Designing a minibinder against a BON domain-containing protein

The target is a BON domain-containing protein from Pseudomonadota, possibly one domain of a longer chain. Its site includes a strand running from S66 to D69, flanked by H65 and E70. Beside this lie L35, K36, D38 and R40, and a helix bearing D52, T55 and R59.

Target sequence: MIKAEVSDDQVTENVKTALLLDEKIKDFDIAAVTLKGDVRLTGFVDTQSRIDYVTKLVRNADGIHSIHDELSINKVN

Starting binder, 90 residues: LIKIIEFLYLNLILVNNNVLLTLGGKTIYFSGYDEEEVERIKRNIIEAIEEEGRKEVRYLIFDKDEKRWYRVIIKYDPNSGSVSISKEEV

Predicted structure:
């Protein structure tokens, strides 16, 4: 039996779907790219609490074991 | 030239199924990770500092033995060329 590959595309799609469906996140333009369980998150959010919320959501996703957090806070002053 | 010094500070060492990442004389232990996984993390850190010009890199890493997530913050001071590392459970 040939070992089935756990697709990076499938993990990426699962993370993207979770971000698109979450009521607290969906209005932010957040991009996620996944390779072998490592997720890179980029985009702009409003607060540090939002960053913490996003990373908590992503680290609970199946197949994720590291997150490169490149989220930035877009200040309104 | 400064990029060469930063490159030389980032080393991988495998010891008894633990992977050690050394950044500017500080060591981060990655239990349960293989060399390819840690090389990818190392490359991401170098890219963020050298190519994107970041002074702070934030990484969340799952320790596979402890079953715990850790936040690792790497700060680079371009004036001195020094690197600092903090590791905290999240």
């Amino acid at each position: 039996m040939i070992k089935a590959e756990v697709s990076d595309d499938q993990v990426t799609e699962n993370v993207k779907t979770a971000l698109l469906l979450d009521e607290k996140i969906k209005d932010f333009d957040i991009a996620a790219v996944t390779l072998k369980g490592d997720v890179r998150l980029t985009g702009f959010v409003d607060t540090q609490s939002r960053i913490d919320y996003v990373t908590k959501l992503v680290r609970n996703a199946d197949g994720i074991h590291s997150i490169h957090d490149e989220l930035s806070i877009n200040k309104v002053n | 030239l400064i990029k060469i010094i930063e490159f030389l500070y980032l080393n991988l060492i495998l010891v008894n199924n633990n992977v050690l990442l050394t950044l500017g004389g500080k060591t981060i232990y990655f239990s349960g990770y293989d060399e390819e996984e840690v090389e990818r993390i190392k490359r991401n850190i170098i890219e963020a500092i050298e190519e994107e010009g970041r002074k702070e890199v934030r990484y969340l890493i799952f320790d596979k033995d402890e079953k715990r997530w850790y936040r690792v913050i790497i700060k680079y001071d371009p004036n001195s060329g020094s690197v600092s590392i903090s590791k905290e459970e999240v």

At the start, the binder's fourth strand pairs with the target's: binder R58, L60 and F62 make backbone hydrogen bonds to target D69, I67 and H65, respectively. The binder's second helix lies over target L35, K36 and D38. All structures here are predicted, and every outcome is computed from them rather than measured. Each round makes swaps in the template, the best binder so far, and is compared with it.

Round 1 combines E37S and V57L, and predicted affinity is lower. In the template, binder E37 rests against target H65, while binder V57 grazes target H68. The variant cannot be placed with confidence, so its contacts offer no explanation.

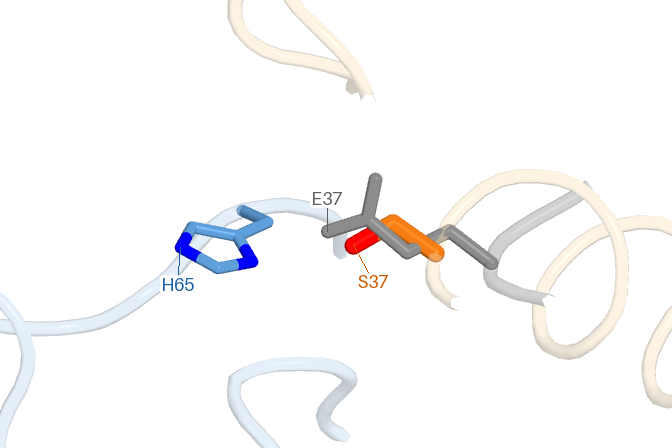
E37S near target H65, with the old side chain in gray, the new one in orange and target residues in blue. The close-ups each come from a single predicted structure, whose polar contacts are dashed; some don't hold up in repeat predictions, and the text doesn't count them.

In round 2, E37M with L60N is favored by the calculation. Methionine keeps the helix's contact with target H65, without glutamate's charge. On the pairing strand, asparagine gives up leucine's packing on target T55 but keeps the backbone bond to I67 and adds a hydrogen bond to target R59. A polar partner may suit that arginine, though either swap could account for the gain. Both enter the template.

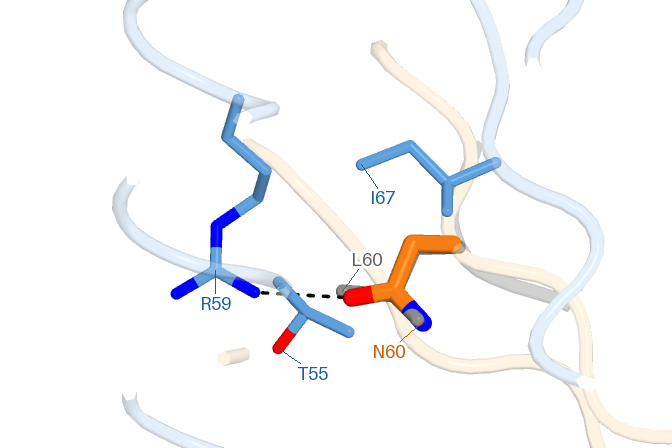
L60N with target T55, R59 and I67.

Round 3 pairs R40K with E47I and is strongly disfavored. Binder R40 lies against target L35 and D38, whereas lysine reaches only D38, and binder E36 also loses touch with target K36. Position 47 has no steady contact either way. Reduced coverage of this patch is a plausible cause, but an effect of E47I cannot be excluded.

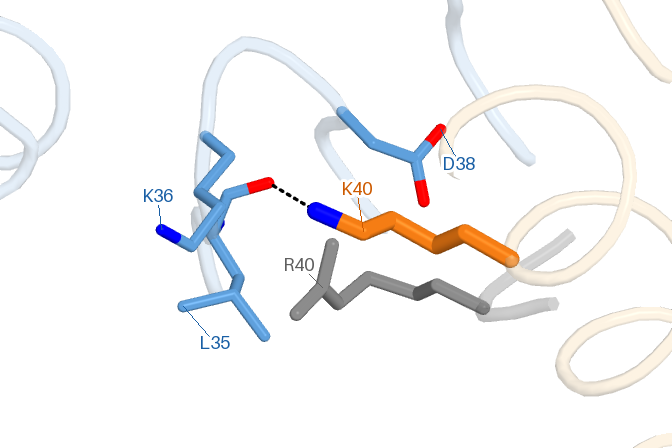
R40K with target L35, K36 and D38.

V57L alone, in round 4, lowers predicted affinity. Both residues only brush target H68, so the contacts do not explain the drop. Valine's branched side chain generally suits strands, which may matter so close to the backbone pairing.

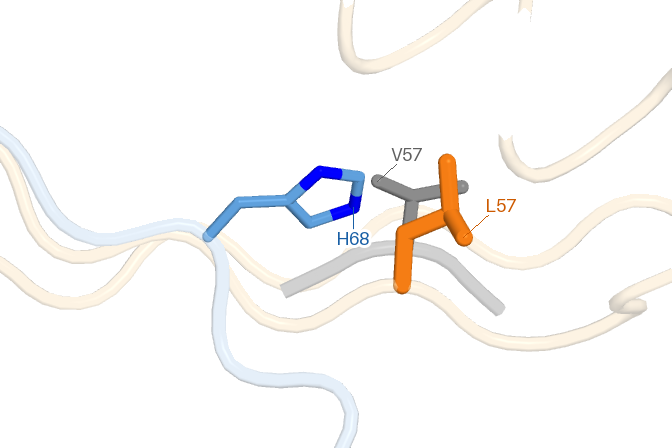
V57L beside target H68.

Round 5 tries V57M and K64P, which the calculation disfavors. Methionine loses the light touch on target H68, and binder loop position 64 makes no steady contact before or after. Elsewhere, binder N44 trades its hydrogen bond to target D38 for packing on H68, and binder R54 gains a hydrogen bond to target S72. The interface appears to shift, through either swap or both.

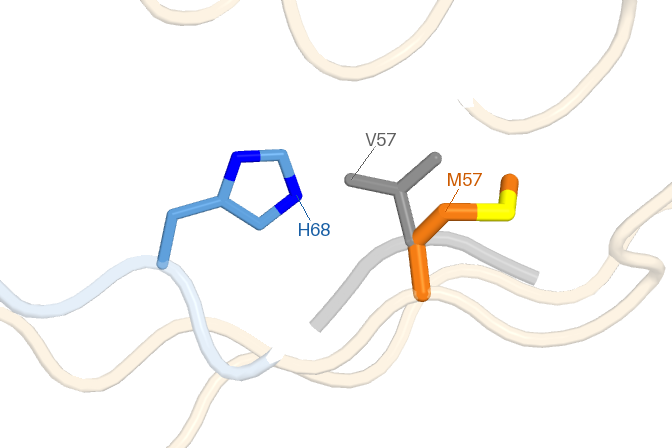
V57M beside target H68.

With R40K and I41R in round 6, predicted affinity is much lower. The template's R40 covers target L35 and D38, and its I41 just reaches target S66. No reliable pose emerges for the variant. A new charge at a hydrophobic helix position could be disruptive, but R40K is also shared with round 3.

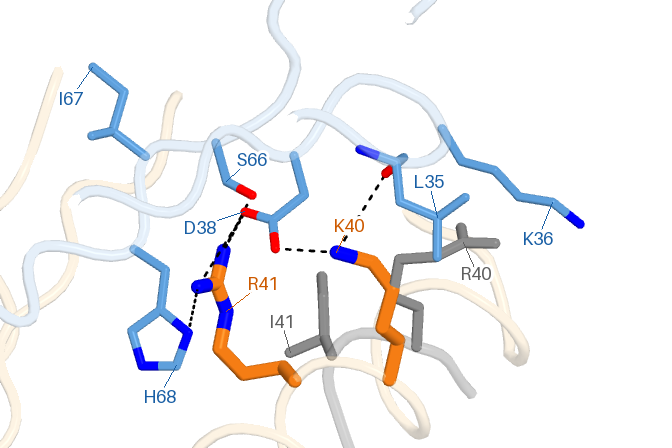
R40K and I41R with target L35, K36, D38, S66, I67 and H68.

Round 7 brings L21I and N60L, and the calculation strongly disfavors them. Position 21 has no steady target contact with either residue. The restored leucine retains the backbone bond to target I67 but loses asparagine's packing there and its hydrogen bond to target R59. This suggests that N60 is useful, although L21I could also disturb the binder's fold.

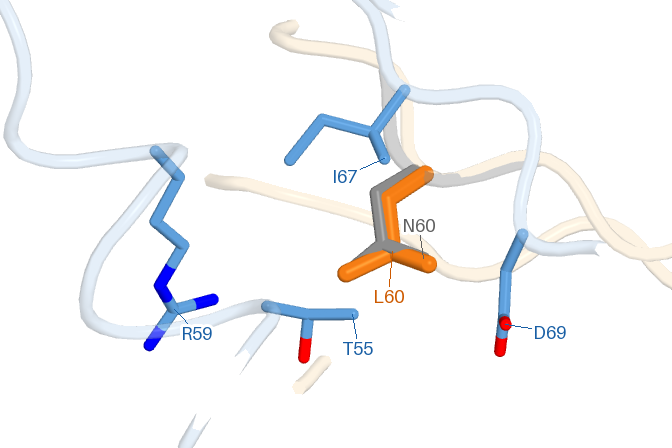
N60L with target T55, R59, I67 and D69.

The single swap R71K in round 8 gives higher predicted affinity. Binder R71 forms a salt bridge with target D52 in the starting design, but has no steady contact in the current template. Lysine keeps the positive charge and only skims D52, while binder E36 loses its contact with target K36. These small changes do not clearly explain the gain. K71 is carried forward.

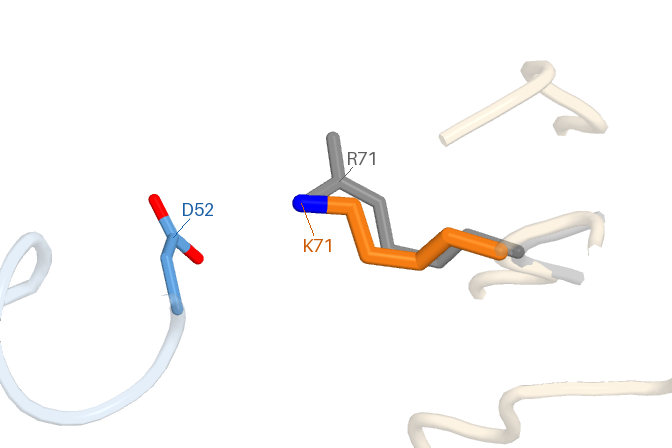
R71K near target D52.

In round 9, R58Q plus K71A leaves predicted affinity far lower. Binder R58 pairs with the backbone of target D69, forms a salt bridge with its side chain and hydrogen bonds to the backbone of L71. Binder K71 sits near target D52. Removing both positive charges beside acidic residues may be the trouble, but the variant's placement is too uncertain to tell.

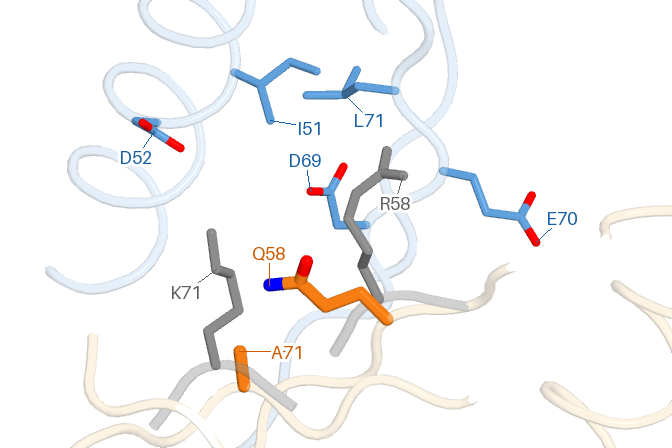
R58Q and K71A, laid onto the earlier design's pose, with target I51, D52, D69, E70 and L71.

Round 10 tests R54Q and R58K, and predicted affinity is about unchanged. Glutamine replaces a salt bridge to target E70 with a hydrogen bond. Lysine keeps the backbone pairing and packing with target D69 but loses the salt bridge and the bond to L71, while binder E36 regains target K36. Neither salt bridge seems essential in this combination. The template keeps both arginines.

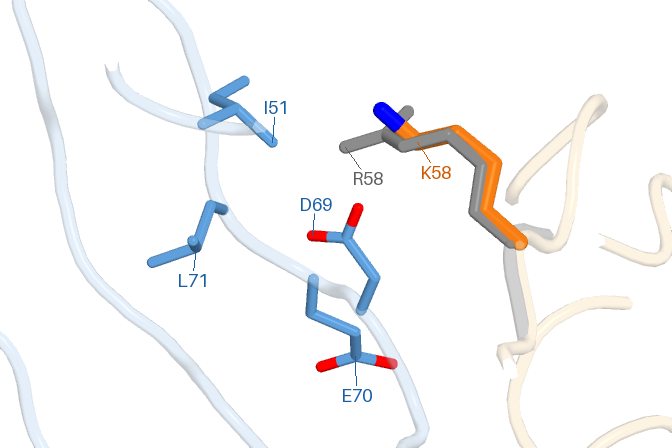
R58K with target I51, D69, E70 and L71.

N44D with I61V, in round 11, is disfavored by the calculation. Binder N44 hydrogen bonds to target D38, and aspartate instead puts a negative charge beside that acid, where repulsion is likely. Valine, like isoleucine, only grazes target H65 and S66. Binder E36 picks up target K36, but binder Y33 loses packing on H65 and binder Y59 on S66 and I67. The charge clash is an appealing explanation, though it is not tested alone.

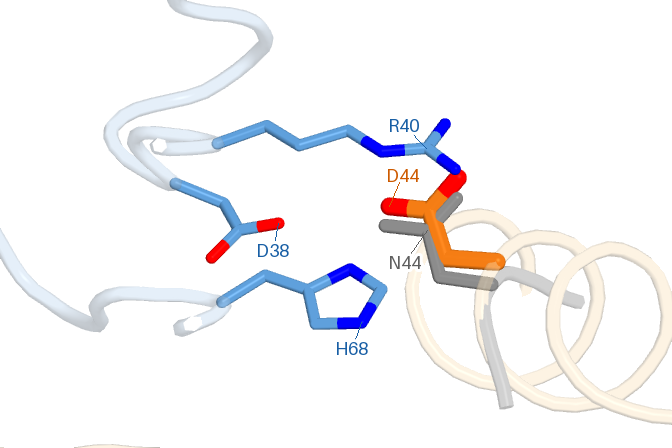
N44D with target D38, R40 and H68.

For R40M and N60I in round 12, the calculation shows no clear preference. Methionine spreads across target L35, K36 and D38, where arginine now touches only L35. Isoleucine keeps the backbone bond to target I67 and exchanges the hydrogen bond to R59 for packing on T55. Among other shifts, binder W69 loses contact with target S66 and I67. Gains and losses may cancel, and neither swap is kept.

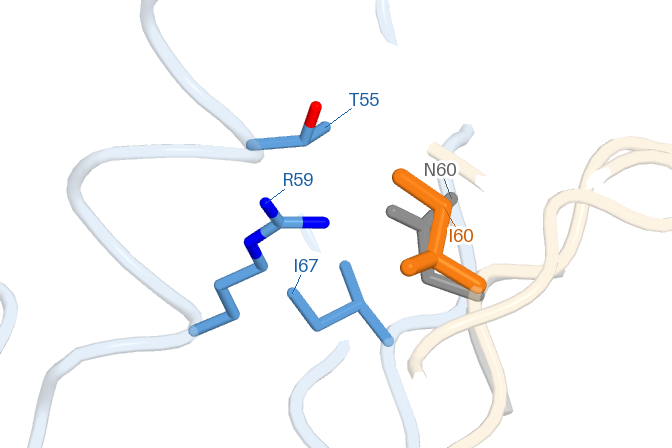
N60I with target T55, R59 and I67.

Round 13 combines R40H and I61L, and predicted affinity rises. Histidine lies across target L35, K36 and D38 and hydrogen bonds to D38, so its ring offers both a packing surface and a polar partner. Leucine turns a glancing contact with target S66 into packing. Either could drive the gain, and both join the template.

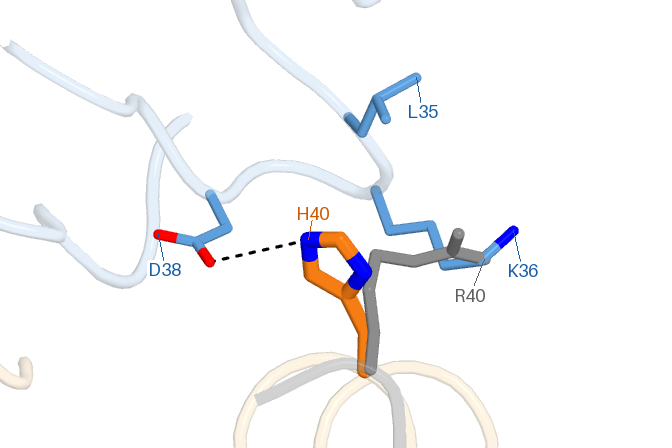
R40H with target L35, K36 and D38.

On its own in round 14, L61S is strongly disfavored. Leucine packs against target S66, whereas serine scarcely reaches H65 and S66. Hydrophobic bulk seems important here, perhaps supporting the binder's pairing strand as well as touching the target.

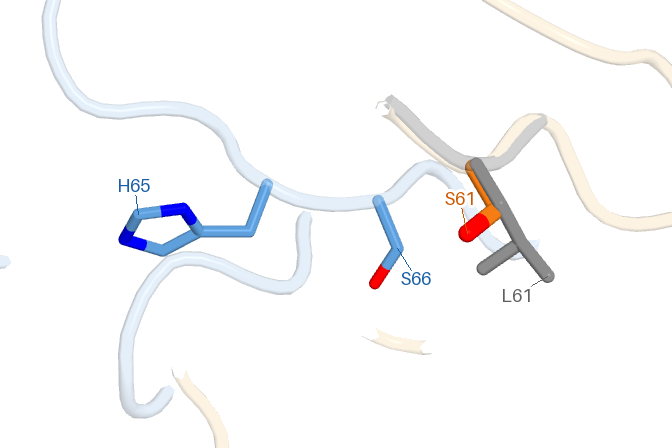
L61S with target H65 and S66.

Round 15 makes I13Y and E36D, with little change in predicted affinity. Position 13 has no steady target contact in either form. Binder E36 now packs against target K36 and forms a salt bridge, while the shorter aspartate barely reaches it. That bridge appears dispensable, and the template stands.

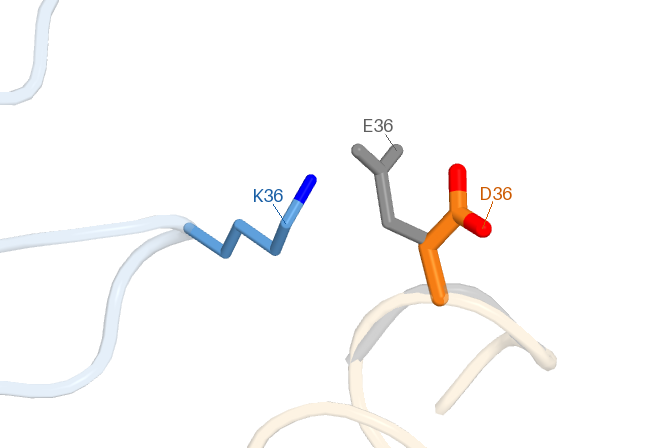
E36D beside target K36.

In round 16, L8G with E36D is neither favored nor disfavored. Binder loop position 8 makes no steady target contact, and aspartate again loses the salt bridge to target K36. The matching result with a different companion swap supports a minor role for that bridge. Neither swap is kept.

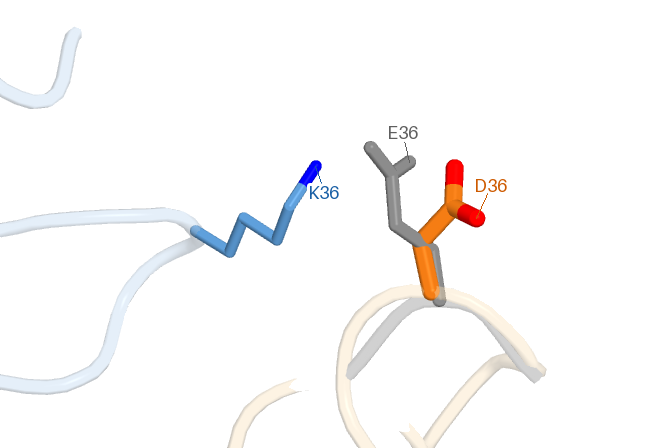
E36D and target K36.

The best design is the template from round 13, carrying E37M, R40H, L60N, I61L and R71K. Its interface is confidently modelled, and its predicted affinity is much higher than that of the starting binder.

Final sequence: LIKIIEFLYLNLILVNNNVLLTLGGKTIYFSGYDEEMVEHIKRNIIEAIEEEGRKEVRYNLFDKDEKRWYKVIIKYDPNSGSVSISKEEV

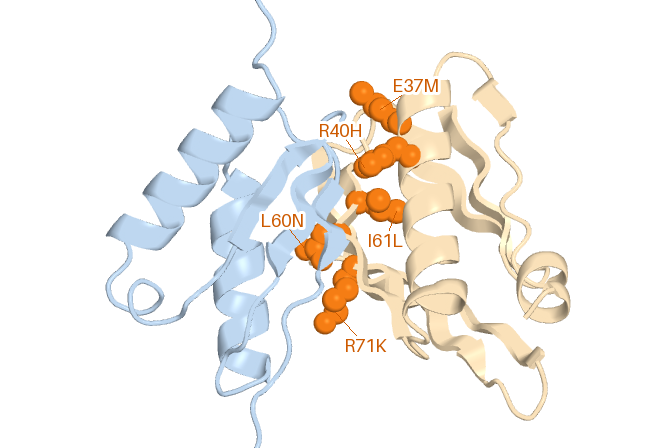
The whole final complex, with the target in pale blue, the binder in pale orange and side chains that differ from the start as orange spheres.

The predictions favor a binder whose positions 58, 60 and 62 pair with the target's backbone at D69, I67 and H65. Along that strand they prefer valine at 57 and a bulky hydrophobic residue at 61, with leucine against target S66. Asparagine at 60 offers a hydrogen bond to target R59, although isoleucine is tolerated alongside R40M. Binder Y33, Y59 and W69 supply aromatic packing around the target strand, but are never varied.

On the binder's helix, the favored design has methionine at 37 against target H65, histidine at 40 across target L35, K36 and D38, and a neutral hydrogen-bond donor at 44 for D38. Near target D52 and D69, it has lysine at 71 and a positive residue at 58. The salt bridges from binder positions 36, 54 and 58 appear less critical.

The clearest things to avoid, by these predictions, are serine at 61 and leucine at 57. Lysine at 40, arginine at 41, aspartate at 44, a return to leucine at 60 and loss of both positive charges at 58 and 71 are also disfavored, though only on the evidence of paired swaps.